The binder covers a largely helical face of its target, a DNA-binding helix-turn-helix domain protein from an unclassified Candidatus Omnitrophota bacterium. This surface runs from a hydrophobic stretch near the N-terminus along a helix that mixes nonpolar and charged side chains, and ends at a pair of leucines.

Target sequence: MDIANSFITIQKGEIYKSVIGDIEKALIEKALEYTSGNQITAARLLGINRNTIRSKIKKLNIDVNRFK

Starting binder, a 126-residue nanobody: EVQLLESGGGLVQAGDSLRLSCAASGRTSDIYMMGWFRQAPGKEREFVAAIIRKTGRTYYADSVKGRFTISRDNAKNTVYLQMNSLKPEDTAIYYCAALEISVDDVLLRVVPREYWGQGTQVTVSS

Structure prediction before any mutation:
């Protein structure tokens, strides 16, 4: 697998962390949009558990109420 | 599907400027981010620049900061890469890329998908 050769595989420095963080936030926000803010259902769409999505929502400062 | 069409490559001299364009067509509504990668002969493809479609937030590789500017025209579903102060080290095939984020109704999953253009050659002679 070639590292740093696509958006999902960027691995260098500050740019890697910022870009990956923004993509992760976008994935979570898409799931929350589709589920109208239902975190349990959004976690299922993302293939992660409820505690993980809750932690990521806090870390990424996602306002769940914007999707309700 | 999304199709990407690059243009603007060519042969220039060190210090010159060049502007690349990438027009997206097809189902473009779920495109989250667009950007540019490049691959020089004998090297791995590397990130150059990206822009988030909705917010306009930009990212640049350290090697191009201050010289390259990415911009967008959302009405045309097009991104541009303005390349100033070109160096021989910038010689590469430049690829446009798009990241789509959507929900697949059959899989019931959020799915990221990447789309790539054909590449456009940029050659900078000394």

Residues are numbered sequentially along each chain, not by an antibody scheme. All structures and binding effects here are computed predictions rather than laboratory measurements. Every swap is in the binder, and each variant is built from and compared with the reference, the best design up to that point.

## Variant 1: V103Q, E114V

In CDR3, V103 rests against the target's Y34, while E114 lies on I8 and hydrogen-bonds to S6 and the backbone of F7 and I8. Due to these swaps, the predicted interaction is undermined, and the starting design remains the reference. Q103 stays on Y34 and adds a backbone hydrogen bond, but V114 only packs against F7. Losing the glutamate's hydrogen bonds probably loosens this end, where the framework also releases the target's N5 and S6.

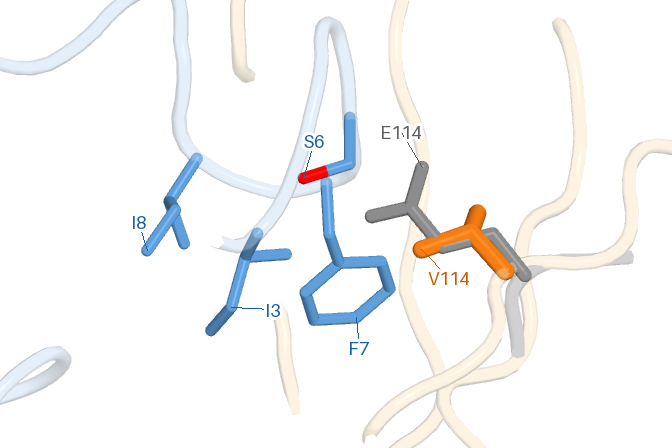
E114V beside the target's S6, F7 and I8, with the old side chain gray, the new one orange and target residues blue. These views use one predicted model apiece and draw its polar contacts as dashes; a bond that most other predictions lack is treated as absent in the text.

## Variant 2: D30N, L108S, R109A

D30 in CDR1 forms a salt bridge with the target's K30. In CDR3, L108 grazes R44 and L45, and R109 leans on L45 while hydrogen-bonding to the R44 backbone. According to the prediction, these swaps make the binder far worse at holding the target. No reliable pose emerges. Removing a charge pair while trimming the side chains near L45 may weaken two sites at once.

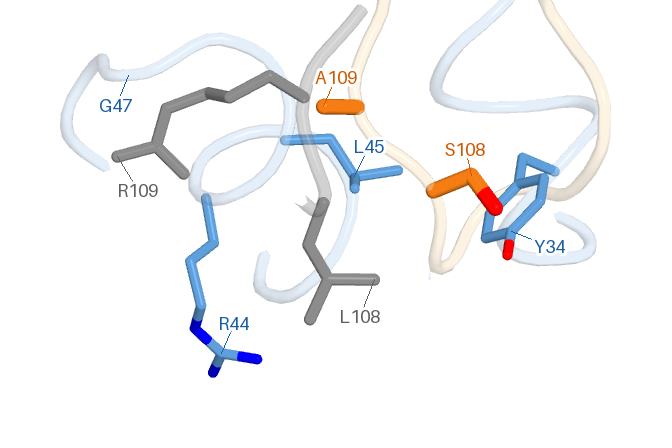
R109A and L108S, laid onto the reference pose near the target's R44 and L45.

## Variant 3: D30Y, Y59F

D30 pairs with the target's K30, and Y59 in CDR2 covers S18 and V19 while hydrogen-bonding to D22. For this variant, predicted binding deteriorates sharply, with no convincing placement of the binder. Tyrosine lacks the charge of D30, and phenylalanine lacks the hydroxyl of Y59, so either loss could be responsible.

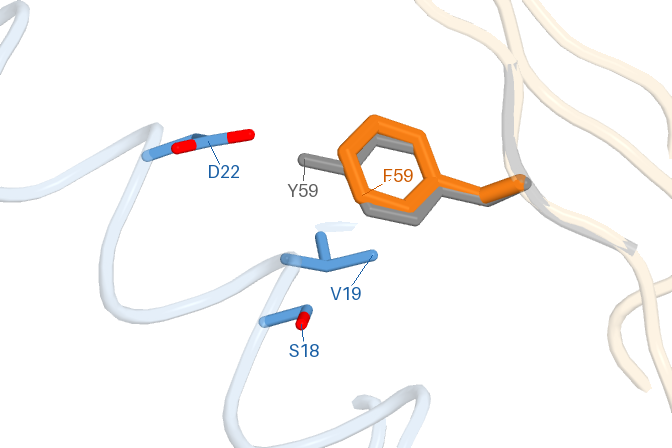
Y59F, laid onto the reference pose beside the target's S18, V19 and D22.

## Variant 4: Y59F, R109E

These swaps alter Y59, which bonds to the target's D22, and R109, which bonds to the R44 backbone. Due to the pair, the modelled interaction is severely undermined, and the pose becomes uncertain. The missing hydroxyl is again a suspect, though glutamate also cannot donate a hydrogen bond as arginine does.

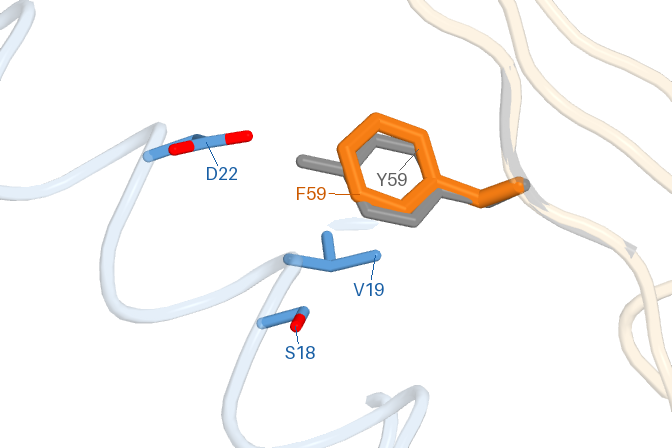
Y59F, superimposed on the reference pose at the target's S18, V19 and D22.

## Variant 5: G35M, S102E, V110W

G35 in CDR1 just reaches the target's F7, and S102 in CDR3 brushes K30. V110 nestles among L27, K30, A31, L45 and L46, its backbone bonded to that of L45. The prediction makes this binder much worse at holding the target, and yields no dependable pose. All the new side chains are larger, so crowding is plausible, particularly for tryptophan in a hollow that fits valine.

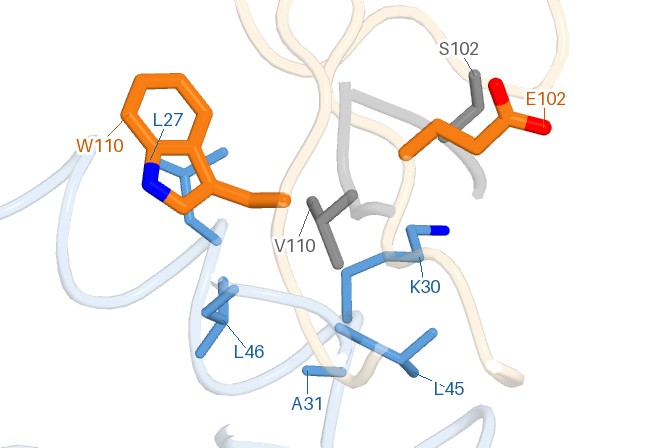
V110W and S102E, laid onto the reference pose near the target's L27, K30, A31, L45 and L46.

## Variant 6: Y32R, P112I

Y32 in CDR1 lies over the target's I23 and A26 and hydrogen-bonds to the D22 backbone. P112 in CDR3 touches I8 and L27. For this variant, binding probably deteriorates greatly, and no clear pose is found. Arginine brings charge to a nonpolar patch close to the target's K30, a possible cause, although the two swaps are not separated here.

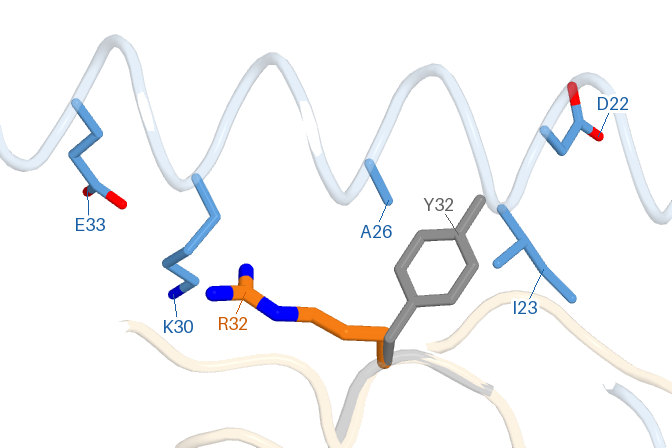
Y32R, laid onto the reference pose near the target's D22, I23, A26 and K30.

## Variant 7: Y32H, Y59R, I101A

Y32 and Y59 flank the target's D22, and I101 in CDR3 covers A26, L27 and K30. Due to these swaps, the computed interaction is badly undermined, leaving no trustworthy pose. Replacing both tyrosines and shortening the isoleucine probably strips too much nonpolar contact from the helix.

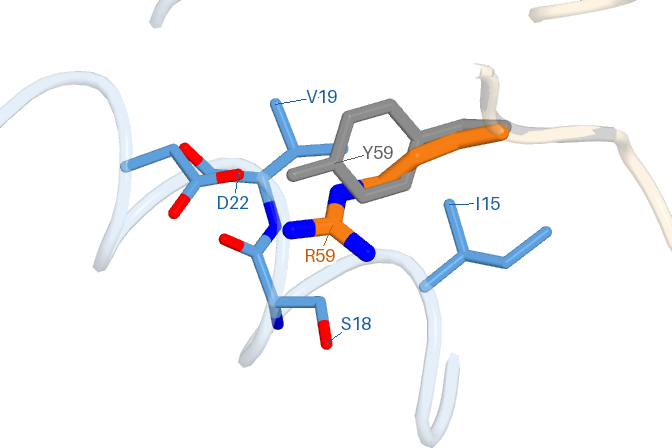
Y59R, laid onto the reference pose beside the target's I15, S18, V19 and D22.

## Variant 8: Y59L, L99V, I101V

Y59 bonds to the target's D22. In CDR3, L99 sits among F7, I8 and I23, and I101 meets A26, L27 and K30. According to the prediction, the swaps leave the binder far less able to hold the target, with its position unresolved. Leucine cannot bond to D22 through its side chain, and the shorter valines may leave gaps.

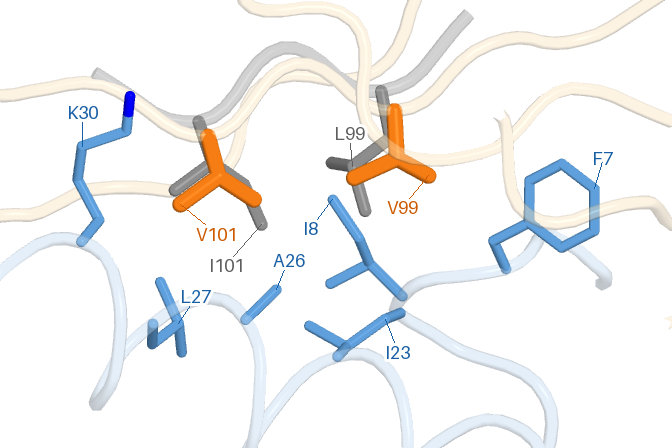
I101V and L99V near the target's F7, I8, I23, A26, L27 and K30.

## Variant 9: R57P, V103P, D105G

R57 in CDR2 makes a salt bridge to the target's D22. V103 packs against Y34, to which D105, also in CDR3, hydrogen-bonds. For this variant, expected binding deteriorates steeply, and no credible complex appears. Besides removing polar contacts, the prolines and glycine may reshape both loops.

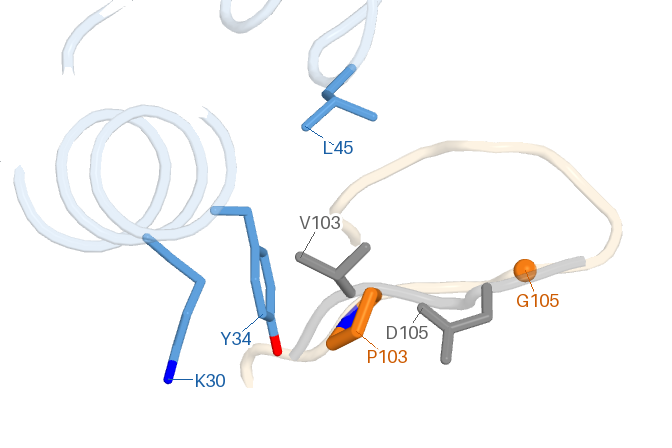
V103P and D105G near the target's K30, Y34 and L45.

## Variant 10: Y59H, V110G

Y59 lies on the target's S18 and V19 and bonds to D22, while V110 fills the hollow between L27 and L45. Due to these swaps, the predicted interaction is undermined, though a pose survives. H59 keeps the packing and hydrogen-bonds to both S18 and D22. G110 makes no lasting contact, and the binder's D30 and D105 lose their bonds to K30 and Y34. The emptied hollow is the likelier cause.

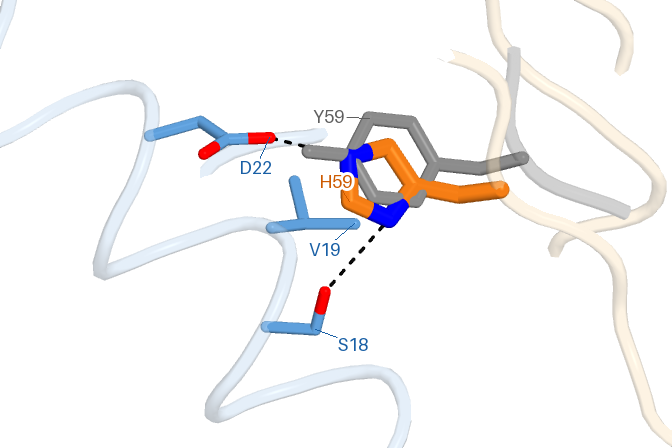
Y59H beside the target's S18, V19 and D22.

## Variant 11: Y32F, R57K

Y32 covers the target's I23 and A26 and bonds to the D22 backbone, while R57 pairs with the D22 side chain. According to the prediction, these swaps make the binder better at holding the target, and the variant becomes the reference. F32 gives up the hydrogen bond but packs on D22 as well as I23 and A26. K57 preserves the salt bridge, and the binder's Y59 gains hydrogen bonds to S18. A plain ring may settle more closely on the helix, though the lysine could share the credit.

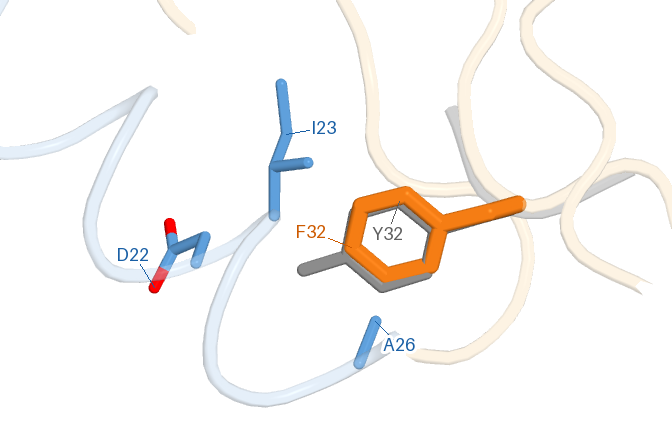
Y32F against the target's D22, I23 and A26.

## Variant 12: A50S, L107R, P112I

A50 in CDR2 skims the target's F7, L107 in CDR3 has no stable contact, and P112 now rests on L27. For this variant, binding probably improves, and it takes over as the reference. S50 lightly touches F7 and Q11, R107 stays clear, and I112 remains on L27. The binder's Y59 loses a bond to S18, and V110 leaves K30. These contacts do not explain the gain. The tolerance of I112 does, however, point toward Y32R as the problem in variant 6.

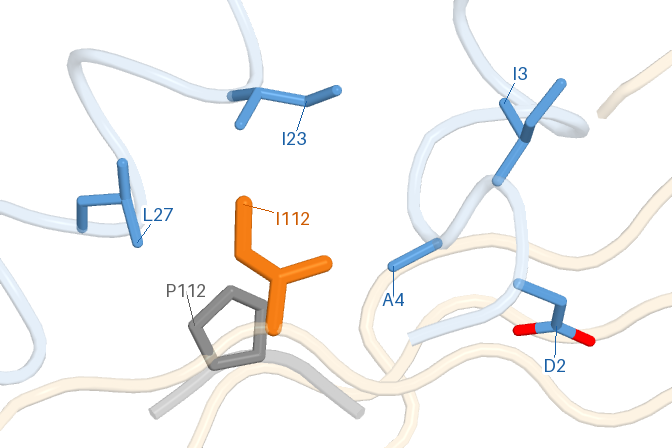
P112I near the target's I3, I23 and L27.

## Variant 13: I52V, K57R

Both CDR2 residues meet the target's D22, I52 by packing and K57 through a salt bridge. Due to these swaps, the modelled interaction is undermined, so variant 12 remains the reference. R57 keeps the bridge, but V52 hardly reaches D22, and the binder's M33 slips off V19. Thinner packing may account for the decline, as may the return to arginine.

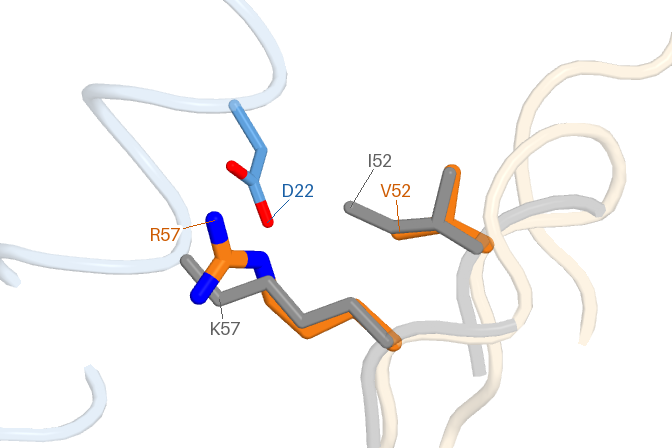
K57R and I52V around the target's D22.

## Variant 14: F32Y, L99F

F32 covers the target's D22, I23 and A26, and L99 reaches F7, I8 and I23. According to the prediction, the swaps make the binder far worse at holding the target. Y32 trades packing on D22 for a bond to its backbone. F99 retains only F7, and the binder's A97 loses touch with that ring. Phenylalanine may fit this recess poorly, but the tyrosine could also contribute.

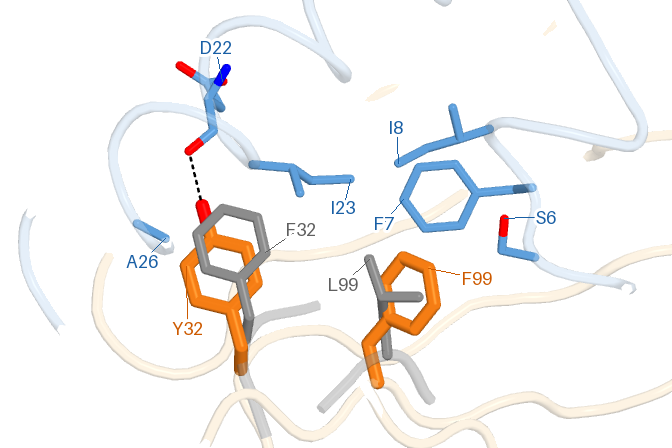
F32Y and L99F near the target's F7, I8, D22, I23 and A26.

## Variant 15: F32Y, Y59F

F32 lies on the target's D22, I23 and A26, while Y59 covers I15, S18 and V19 and bonds to D22. For this variant, predicted binding deteriorates drastically, and no reliable pose remains. Since Y32 is compatible with a pose in other designs, the missing hydroxyl at position 59 is the stronger suspect.

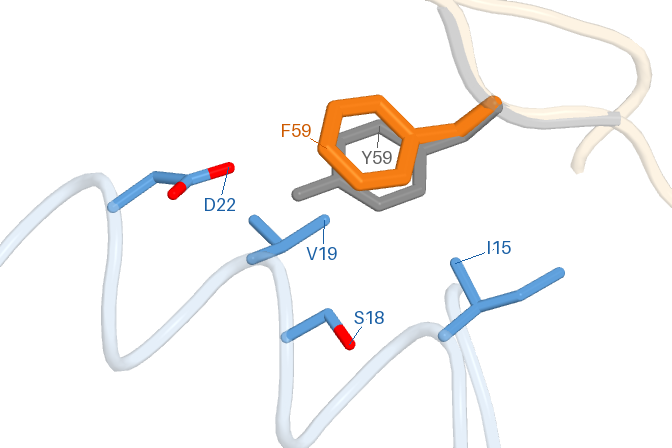
Y59F, laid onto the reference pose at the target's I15, S18, V19 and D22.

## Variant 16: S50D, Y59F, I112F

S50 brushes the target's F7 and Q11, Y59 bonds to D22, and I112 touches L27. Due to these swaps, the computed interaction is heavily undermined, and the binder cannot be placed with confidence. Y59F again removes the bond to D22, while a charge beside F7 and a ring beside L27 may add strain.

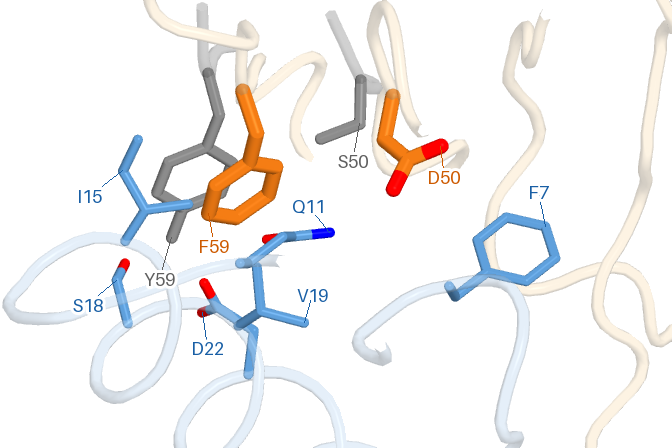
Y59F and S50D near the target's F7, Q11, S18, V19 and D22.

## Variant 17: F32Y, K57R, I112P

These swaps restore starting residues where F32 covers the target's D22, I23 and A26, K57 pairs with D22, and I112 meets L27. The prediction makes the binder much worse at holding the target. Y32 regains its bond to the D22 backbone, R57 keeps the salt bridge, and P112 touches I8 and L27. The contacts offer little explanation, but S50 and R107 evidently cannot sustain the gains alone.

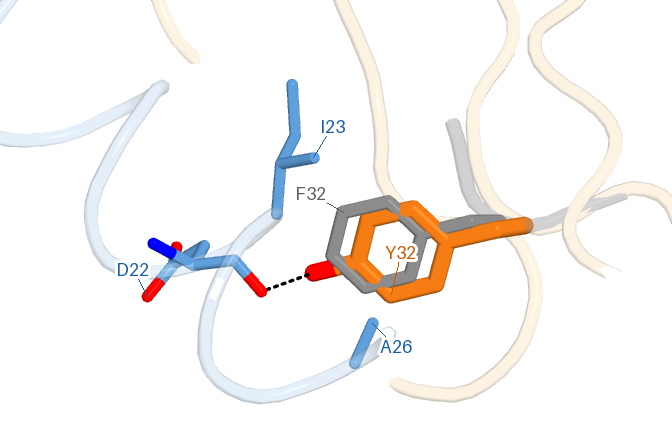
F32Y beside the target's D22, I23 and A26.

## Variant 18: V110F, I112W, E114F

V110 sits among the target's L27, A31, L45 and L46, with a backbone bond to L45. I112 touches L27, and E114 bonds to S6 and the F7 backbone. For this variant, binding probably deteriorates severely, and the pose shifts. F110 picks up K30 but loses L27 and the backbone bond, W112 touches I8 and L27, and F114 lies on A4 and F7 without hydrogen bonds. The bulky rings probably displace the binder, which forms a new salt bridge from its K54 to E33 but lets go of I15.

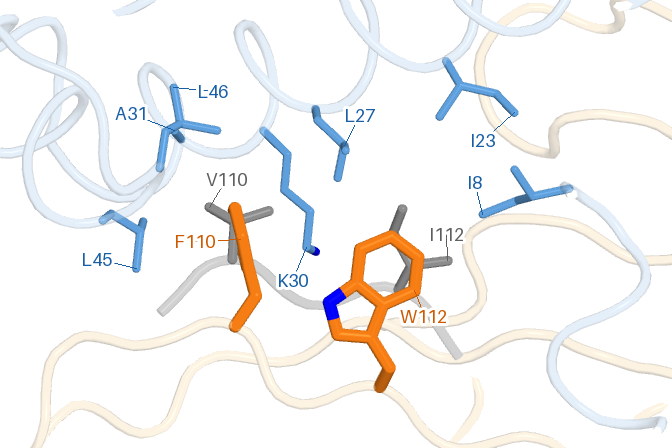
V110F and I112W near the target's I8, L27, K30, A31, L45 and L46.

## Variant 19: F32Y, R109K, V110I

F32 packs on the target's D22, I23 and A26, R109 bonds to the R44 backbone, and V110 occupies the hollow beside L27. Due to these swaps, the predicted interaction is greatly undermined. Y32 again exchanges packing for a hydrogen bond at D22, and K109 merely grazes L45. I110 keeps the backbone bond to L45 but meets K30 in place of L27. Each change could contribute, and F32Y accompanies a large decline wherever it is tried.

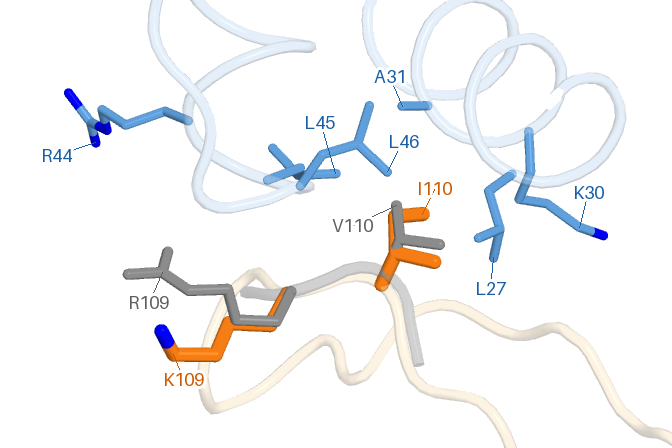
V110I and R109K near the target's L27, K30, R44, L45 and L46.

## What the target favors

The best design overall is variant 12, carrying Y32F, A50S, R57K, L107R and P112I. It is predicted to bind far better than the starting design, with moderate confidence in the modelled interface.

Final sequence: EVQLLESGGGLVQAGDSLRLSCAASGRTSDIFMMGWFRQAPGKEREFVASIIRKTGKTYYADSVKGRFTISRDNAKNTVYLQMNSLKPEDTAIYYCAALEISVDDVRLRVVIREYWGQGTQVTVSS

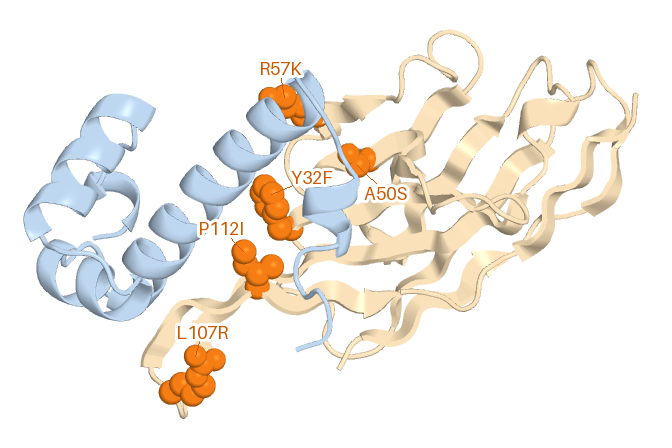
The final complex, with the target pale blue, the binder pale orange and side chains that differ from the start as orange spheres.

Because swaps always come in groups, preferences at single positions are inferences. The predictions favor close-fitting nonpolar side chains over the target's hydrophobic face. The binder's M33, F37, A97, L99 and W116 surround F7, while F32 and I101 cover the helix from D22 to K30. V110 fits among L27, A31, L45 and L46, with I112 alongside on L27.

Polar partners appear to matter most at the target's D22, which takes a salt bridge from K57 and a hydrogen bond from Y59, with I52 packed beside them. Histidine at 59 can also make that bond. Elsewhere, the predictions favor keeping D30 opposite the target's K30, R109 at the R44 backbone, and E114 at S6 and the F7 backbone.

The predictions disfavor designs that remove the hydrogen-bonding group at binder position 59, replace phenylalanine at 32 with tyrosine, shorten 52 or 101, or resize 99 or 110. On this surface, they favor matching each hollow over adding bulk.